Engineer: The binder covers a mostly helical surface of the REDY-like protein HapK, along with a neighbouring strand.

Target sequence: MRQKIIVLFNLKKNVTVEDYEKWARTVDMPTVRSLKSVNNFDILRCTGMLMSEDAPPYQYIEIIDVNDMEQFGADVSSPKIQEVAKQFGDIAEAPLFILTEILEN

Starting binder: SGGYQVFVLLMLKFRAKQMKMNLDEQIRYLEELIEAVKNAKVISEDEDGNPVLLMEFEGFEFEFTEDDAEEILELLERILERLKKKRAQ

A model of the two together, with the target as the first chain:
Amino acid sequence: MRQKIIVLFNLKKNVTVEDYEKWARTVDMPTVRSLKSVNNFDILRCTGMLMSEDAPPYQYIEIIDVNDMEQFGADVSSPKIQEVAKQFGDIAEAPLFILTEILEN
Amino acid sequence: SGGYQVFVLLMLKFRAKQMKMNLDEQIRYLEELIEAVKNAKVISEDEDGNPVLLMEFEGFEFEFTEDDAEEILELLERILERLKKKRAQ
Repeated sequence: MRQKIIVLFNLKKNVTVEDYEKWARTVDMPTVRSLKSVNNFDILRCTGMLMSEDAPPYQYIEIIDVNDMEQFGADVSSPKIQEVAKQFGDIAEAPLFILTEILEN
Repeated sequence: SGGYQVFVLLMLKFRAKQMKMNLDEQIRYLEELIEAVKNAKVISEDEDGNPVLLMEFEGFEFEFTEDDAEEILELLERILERLKKKRAQ
């Protein structure tokens, strides 16, 4: 069963877009994409609301495509992932983590 | 915070196993995890003198401060109480 973990967040006030996106491209993406349990990892920059001029409720969305959740649980327990997760904790303001399954026909 | 991110990782591990466990097993898992956090050993201090703890759980080691541990426990206890309430229904 394919599963996707959706992460929704805004940057903490002390974190610039430039600094976050540099860290994301050089640390977060390579690290998460290297996990055997991860098929793909996308970070989406939210650019607007379709139906209003209001800012999007979240600046960023992550999509983690996981092929084996049990292996993923083991993979994220590594010291490297713990380090990257702590760095993310300094960057993201109260991120939401949503577990999903793909609807299949 | 550092405690919240450790909680996220621990919850990812729990959720990965949750669908293979019945409600009583889920409750026992969280109780064992909470006990492991409480029994984490001091291994050093941070620059502010706050104890740094090491917890072993399911063959993995997790490092967090004593302040982090308080946050982790608070969050885990909330999840546990929701499961116990579900069992009582």

How are substitutions in the binder judged?

Analyst: Every structure is predicted, and every outcome reflects a computed rating of the interface, not a measurement. Each candidate is compared with the baseline, the best design so far.

Engineer: Take Leu9Ser, Ala16Asn and Glu61Ser. Binder Leu9 rests on target Val76, Gln82 and Ala85, Ala16 meets target Met69, and Glu61 makes a backbone hydrogen bond to target Gln82.

Analyst: This scores far below the start. No reliable pose emerges, possibly because serine cannot replace leucine's hydrophobic packing.

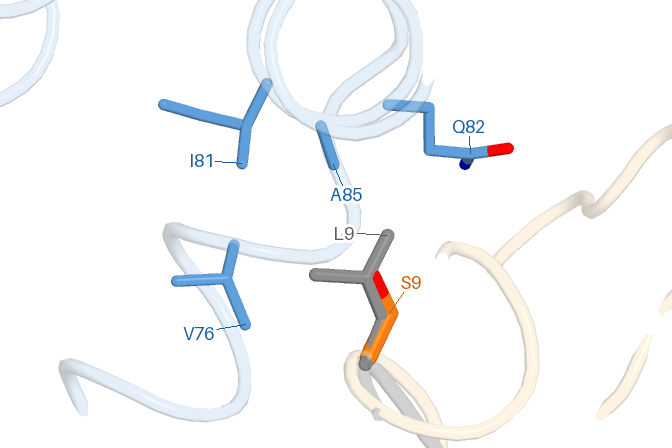
Leu9Ser laid onto the earlier pose, old side chain gray, new orange, and target Val76, Ile81, Gln82 and Ala85 blue. In every panel, a dashed line is a polar contact in that particular model; the text counts only contacts that most of the models share.

Engineer: What about Glu61Leu, Phe62Leu and Glu63Tyr? In this binder strand, the glutamates form backbone hydrogen bonds to target Gln82 and Lys86, and Phe62 covers target Ser77 and Gln82.

Analyst: Predicted binding is weaker. Both leucines only graze the target, and Tyr63's backbone bond goes to target Gln82. Losing the ring at 62 may loosen the strand.

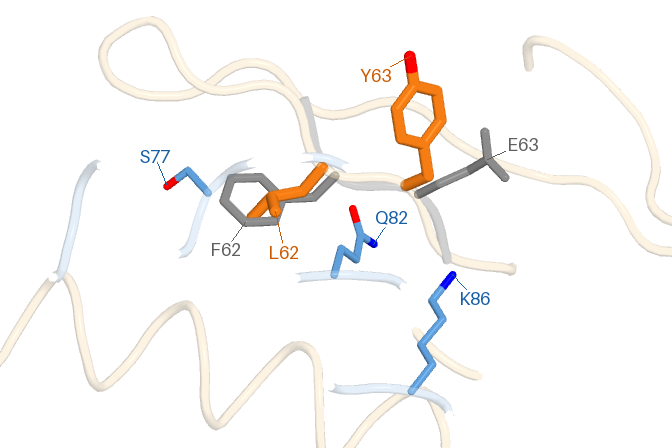
Glu63Tyr and Phe62Leu with target Ser77, Gln82 and Lys86.

Engineer: And Ala16Gly with Asp68Glu? The alanine touches target Met69, while the aspartate has no regular partner.

Analyst: The pair scores above the start and becomes the baseline. Gly16 brushes target Met69 and Glu70, and Glu68 brushes target Lys86. Binder Lys17 now reaches target Glu70, perhaps given room by glycine, though Lys13 loses its hydrogen bond to target Ser77.

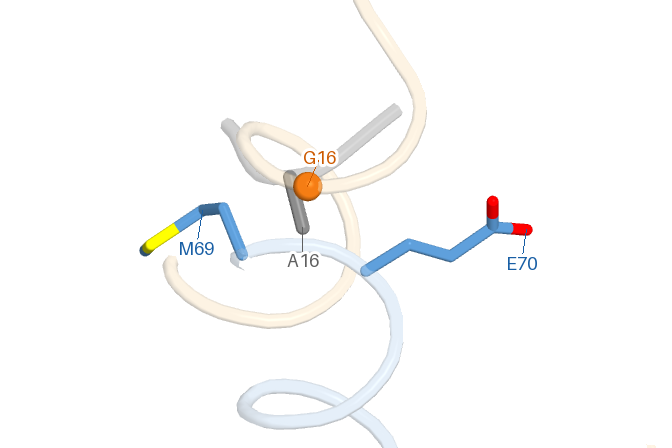
Ala16Gly with target Met69 and Glu70.

Engineer: How do Leu9Thr and Phe62Thr fare, replacing two residues that lean on target Gln82?

Analyst: They score below the baseline. Thr62 hydrogen-bonds to that glutamine, but Thr9 hardly reaches target Val76. Small polar side chains probably cover too little surface.

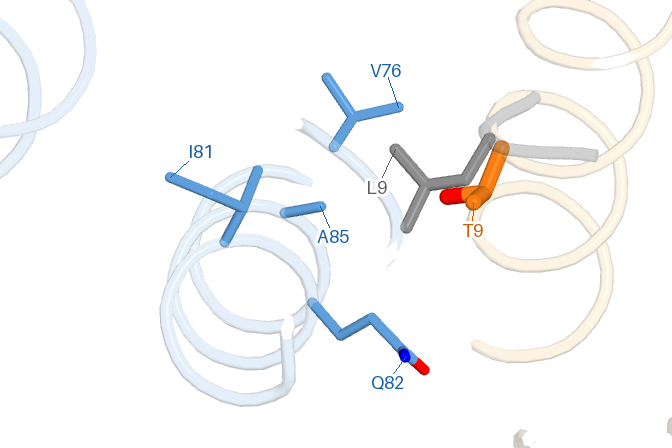
Leu9Thr with target Val76, Ile81, Gln82 and Ala85.

Engineer: Phe60Met and Phe62Gln? Both rings lie against target Ser77, and Phe60 also meets target Ala74.

Analyst: Modelled binding weakens. Met60 contacts target Ser77 and Gln82, Gln62 finds no lasting partner, and binder Leu12 leaves target Phe72 and Val76. The rings may help seat the whole binder.

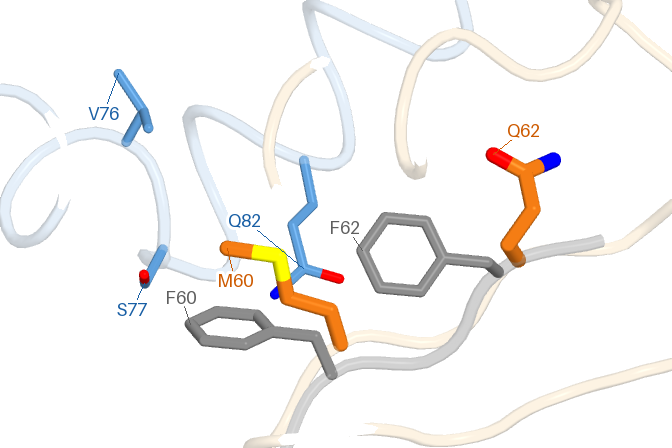
Phe60Met and Phe62Gln, the old binder laid onto the new pose, with target Val76, Ser77 and Gln82.

Engineer: Consider Gly16Tyr and Glu68Arg, where the current residues only skim target Met69, Glu70 and Lys86.

Analyst: Predicted binding is much weaker. Tyr16 reaches target Ile5, Met69 and Phe72, and Arg68 has no steady contact. Binder Leu12 again loses its partners, suggesting that tyrosine's bulk displaces the helix.

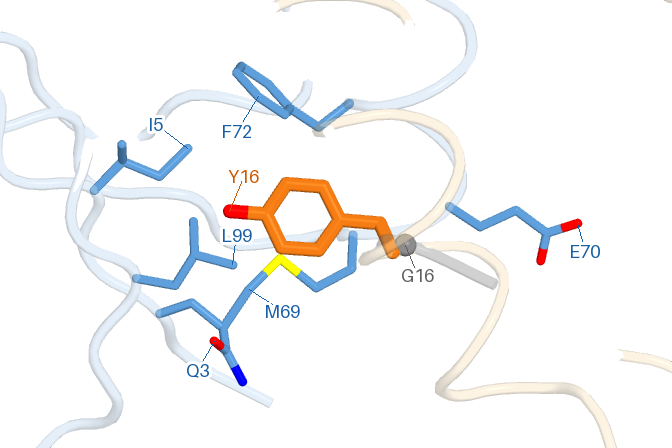
Gly16Tyr with target Ile5, Met69, Glu70 and Phe72.

Engineer: What of Tyr4Arg, Leu12Met and Glu68Val? Tyr4 sits on target Pro95, Leu12 on target Phe72 and Val76, and Glu68 near target Lys86.

Analyst: The candidate scores about level, so the baseline stays. Met12 spreads across target Ile5, Met69, Phe72 and Phe97, while Arg4 and Val68 hold nothing. Gains and losses may cancel.

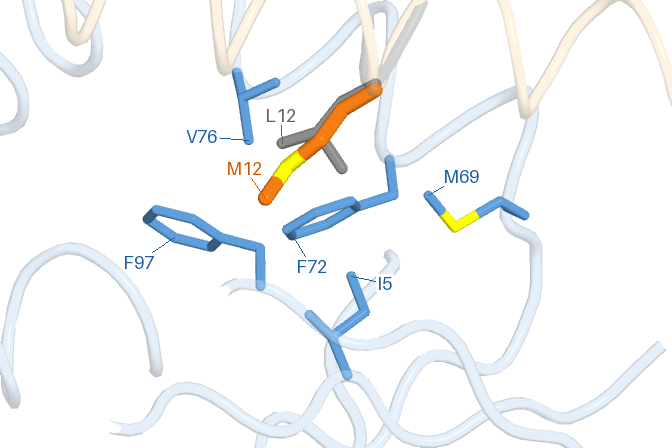
Leu12Met with target Ile5, Met69, Phe72, Val76 and Phe97.

Engineer: And Leu9Ile, Leu12Ile and Phe62Tyr? The leucines share target Val76, and the ring covers target Ser77 and Gln82.

Analyst: Predicted binding is stronger, and all three carry forward. Both isoleucines keep target Val76, Tyr62 retains its packing and adds a hydrogen bond to target Ser77, and binder Lys17 forms a salt bridge with target Glu70. Adding a hydroxyl while keeping the ring plausibly helps, though no substitution is isolated.

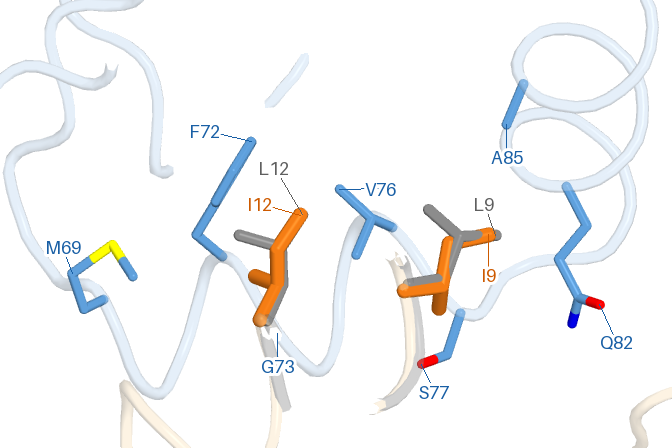
Leu12Ile and Leu9Ile with target Phe72, Val76, Gln82 and Ala85.

Engineer: Gly16Tyr with Lys17Arg? The glycine lies near target Met69, and the lysine pairs with target Glu70.

Analyst: That scores below the baseline. Tyr16 hydrogen-bonds to target Glu70, but Arg17 disengages and binder Lys20 loses its own salt bridge there. The new bond seems a poor trade for charge pairing.

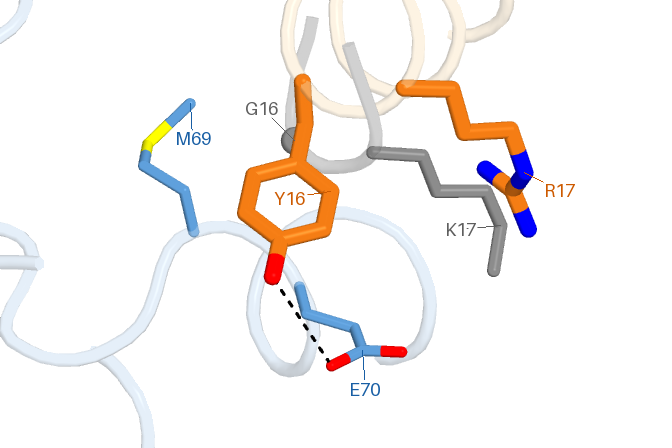
Gly16Tyr and Lys17Arg with target Met69 and Glu70.

Engineer: How about Gln5Trp and Tyr62Ala? Gln5 touches target Ala85 and Gly89, and Tyr62 engages target Ser77 and Gln82.

Analyst: Expected binding is weaker. Trp5 adds target Lys86, Phe88 and Phe97, but Ala62 scarcely reaches the surface. Losing that ring may outweigh the added packing.

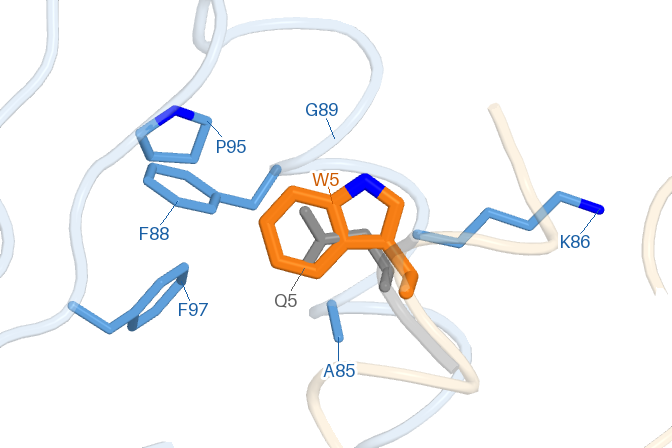
Gln5Trp with target Ala85, Lys86, Phe88, Gly89 and Phe97.

Engineer: Lys13Pro and Phe60Asp? The lysine rests on target Gly73, the ring on target Ala74 and Ser77.

Analyst: These score far below the baseline, with no dependable pose. Proline could disrupt the binder's helix, and aspartate puts a charge where a nonpolar ring sits.

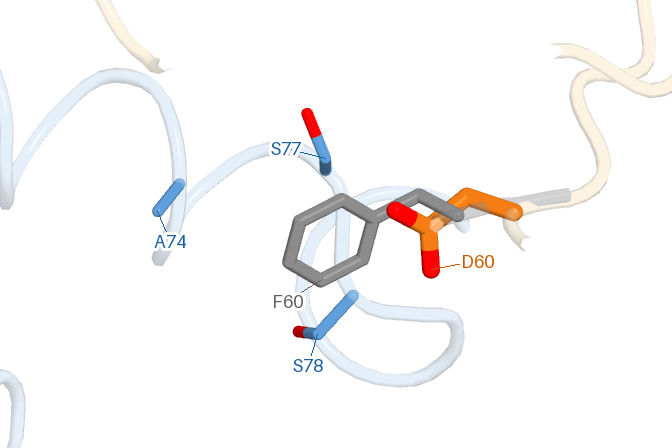
Phe60Asp with target Ala74, Ser77 and Ser78.

Engineer: Take Ile9Met and Phe60Tyr. Ile9 contacts target Val76 and Gln82, and Phe60 target Ala74 and Ser77.

Analyst: Computed binding is weaker. Met9 exchanges target Val76 for Ala85, Tyr60 keeps only target Ser77, and binder Tyr62 stops packing against that serine. Either substitution could disturb the fit.

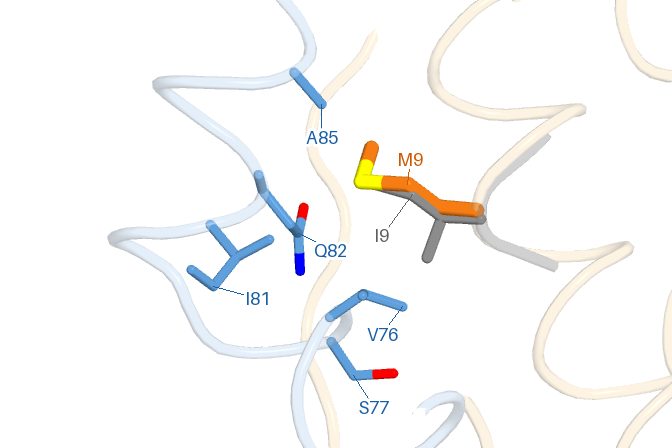
Ile9Met with target Val76, Ser77, Ile81, Gln82 and Ala85.

Engineer: And Ile9Met with Lys20Glu, replacing a lysine that pairs with target Glu70?

Analyst: Predicted binding is far weaker. Met9 covers target Val76, Gln82 and Ala85, but Glu20 has no partner. Turning a salt bridge into likely repulsion is a reasonable explanation.

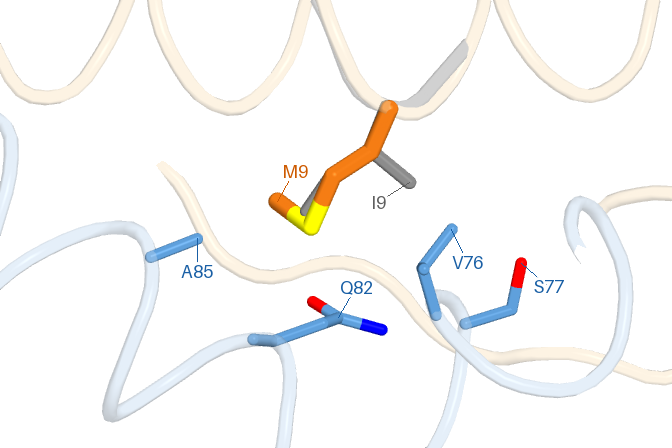
Ile9Met with target Val76, Ser77, Gln82 and Ala85.

Engineer: What about Gly2Ala and Gln5Met? Gly2 has no steady contact, and Gln5 meets target Ala85 and Gly89.

Analyst: This scores above the baseline and replaces it. Ala2 rests on target Lys86, Met5 adds target Phe88 and Phe97, and binder Ser1 hydrogen-bonds to target Gly89, backbone to backbone. Flexible, nonpolar methionine probably suits the aromatic patch, while alanine may steady the helix.

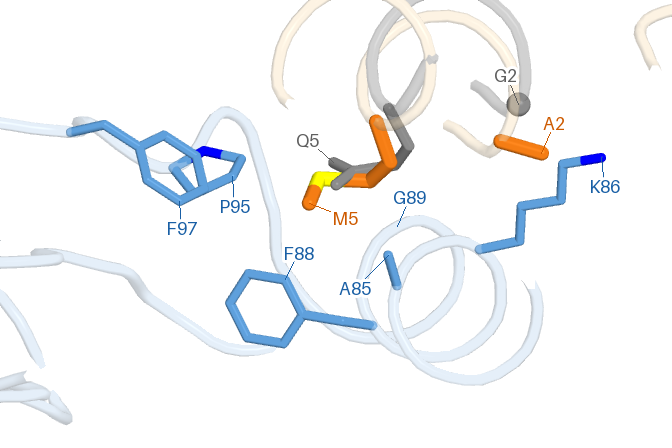
Gln5Met and Gly2Ala with target Lys86, Phe88, Gly89 and Phe97.

Engineer: Val6Lys and Glu63Tyr? The valine grazes target Lys86, and the glutamate makes a backbone hydrogen bond to it.

Analyst: The pair scores below the baseline. Neither new residue holds the target, and binder Ala2 loses target Lys86. Making that lysine's surroundings more positive may be unfavorable.

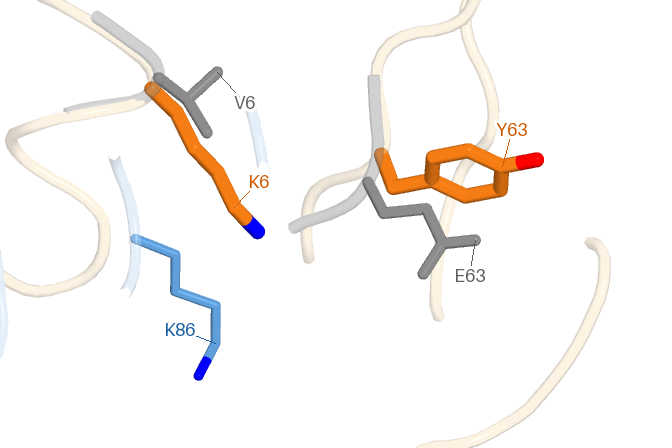
Glu63Tyr and Val6Lys with target Lys86.

Engineer: Consider Val6Ile, Lys13Ala and Glu45Ile. Val6 skims target Lys86, Lys13 lies on target Gly73, and Glu45 has no stable contact.

Analyst: Predicted binding is essentially unchanged, and the baseline stands. Ile6 meets target Gln82 and Lys86, and Ile45 stays unengaged. Ala13 still covers target Gly73, suggesting that lysine's length is dispensable there.

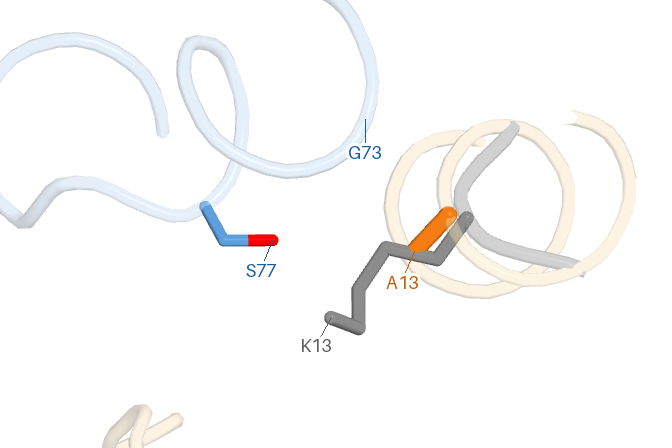
Lys13Ala with target Gly73 and Ser77.

Engineer: How do Tyr4Lys and Lys20Arg fare? The current residues engage target Pro95 and Glu70, respectively.

Analyst: Modelled binding is weaker. Arg20 preserves the salt bridge, whereas Lys4 only brushes target Ala94. Lost ring packing against proline is the likelier cause, though arginine could contribute.

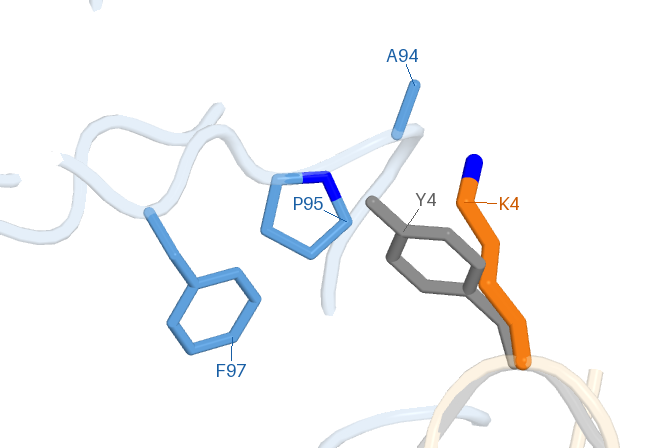
Tyr4Lys with target Ala94, Pro95 and Phe97.

Engineer: And Ala2Gly, Val8Ile and Ile9Leu? Ala2 touches target Lys86, Val8 target Phe97, and Ile9 target Val76, Gln82 and Ala85.

Analyst: They score below the baseline. Ile8 and Leu9 keep the same partners, while Gly2 loses its contact. That loss may matter, but contacts alone cannot settle the cause.

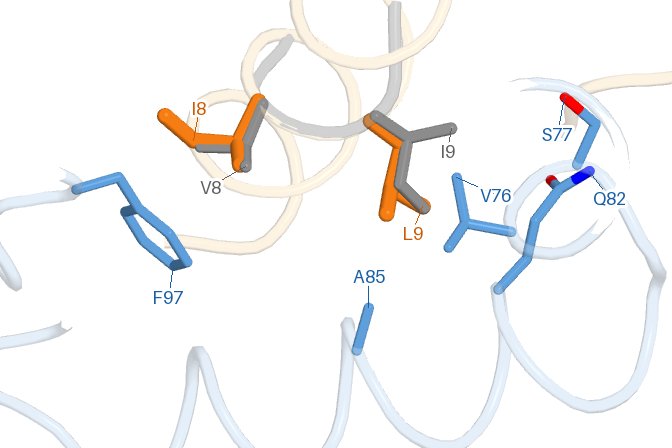
Ile9Leu and Val8Ile with target Val76, Gln82, Ala85 and Phe97.

Engineer: Which design is best overall?

Analyst: The one carrying Gly2Ala, Gln5Met, Leu9Ile, Leu12Ile, Ala16Gly, Phe62Tyr and Asp68Glu. It scores far above the start, with a confidently predicted interface.

Final sequence: SAGYMVFVILMIKFRGKQMKMNLDEQIRYLEELIEAVKNAKVISEDEDGNPVLLMEFEGFEYEFTEDEAEEILELLERILERLKKKRAQ

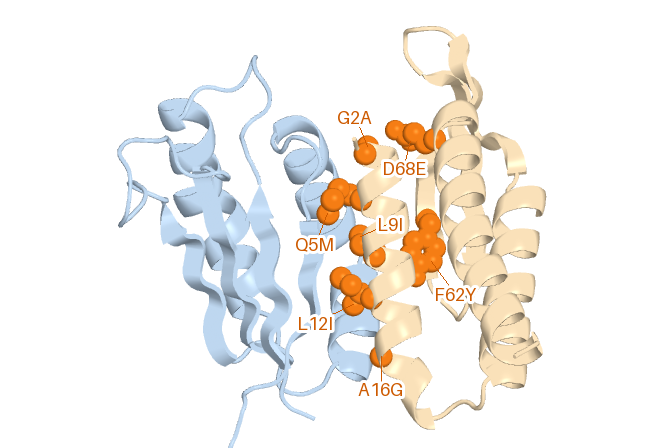
The final complex, target pale blue and binder pale orange, with side chains that differ from the start as orange spheres.

Engineer: What does HapK want from a binder?

Analyst: Since substitutions come in groups, individual preferences are inferred. The predictions favor a nonpolar helix face: binder Tyr4 on target Pro95, Met5 and Val8 on target Phe97, and Ile9 and Ile12 around target Val76. They also favor alanine at binder position 2, a tiny residue at 16, and lysines at 17 and 20 beside target Glu70. On the binder's strand, they prefer Phe60 and Tyr62 over target Ser77, with backbone hydrogen bonds from Glu61 and Glu63 to target Gln82 and Lys86.

They disfavor small polar residues at binder position 9, proline within the helix, bulk at 16, negative charge at 20, added positive charge near target Lys86, and removing either of the strand's aromatic rings.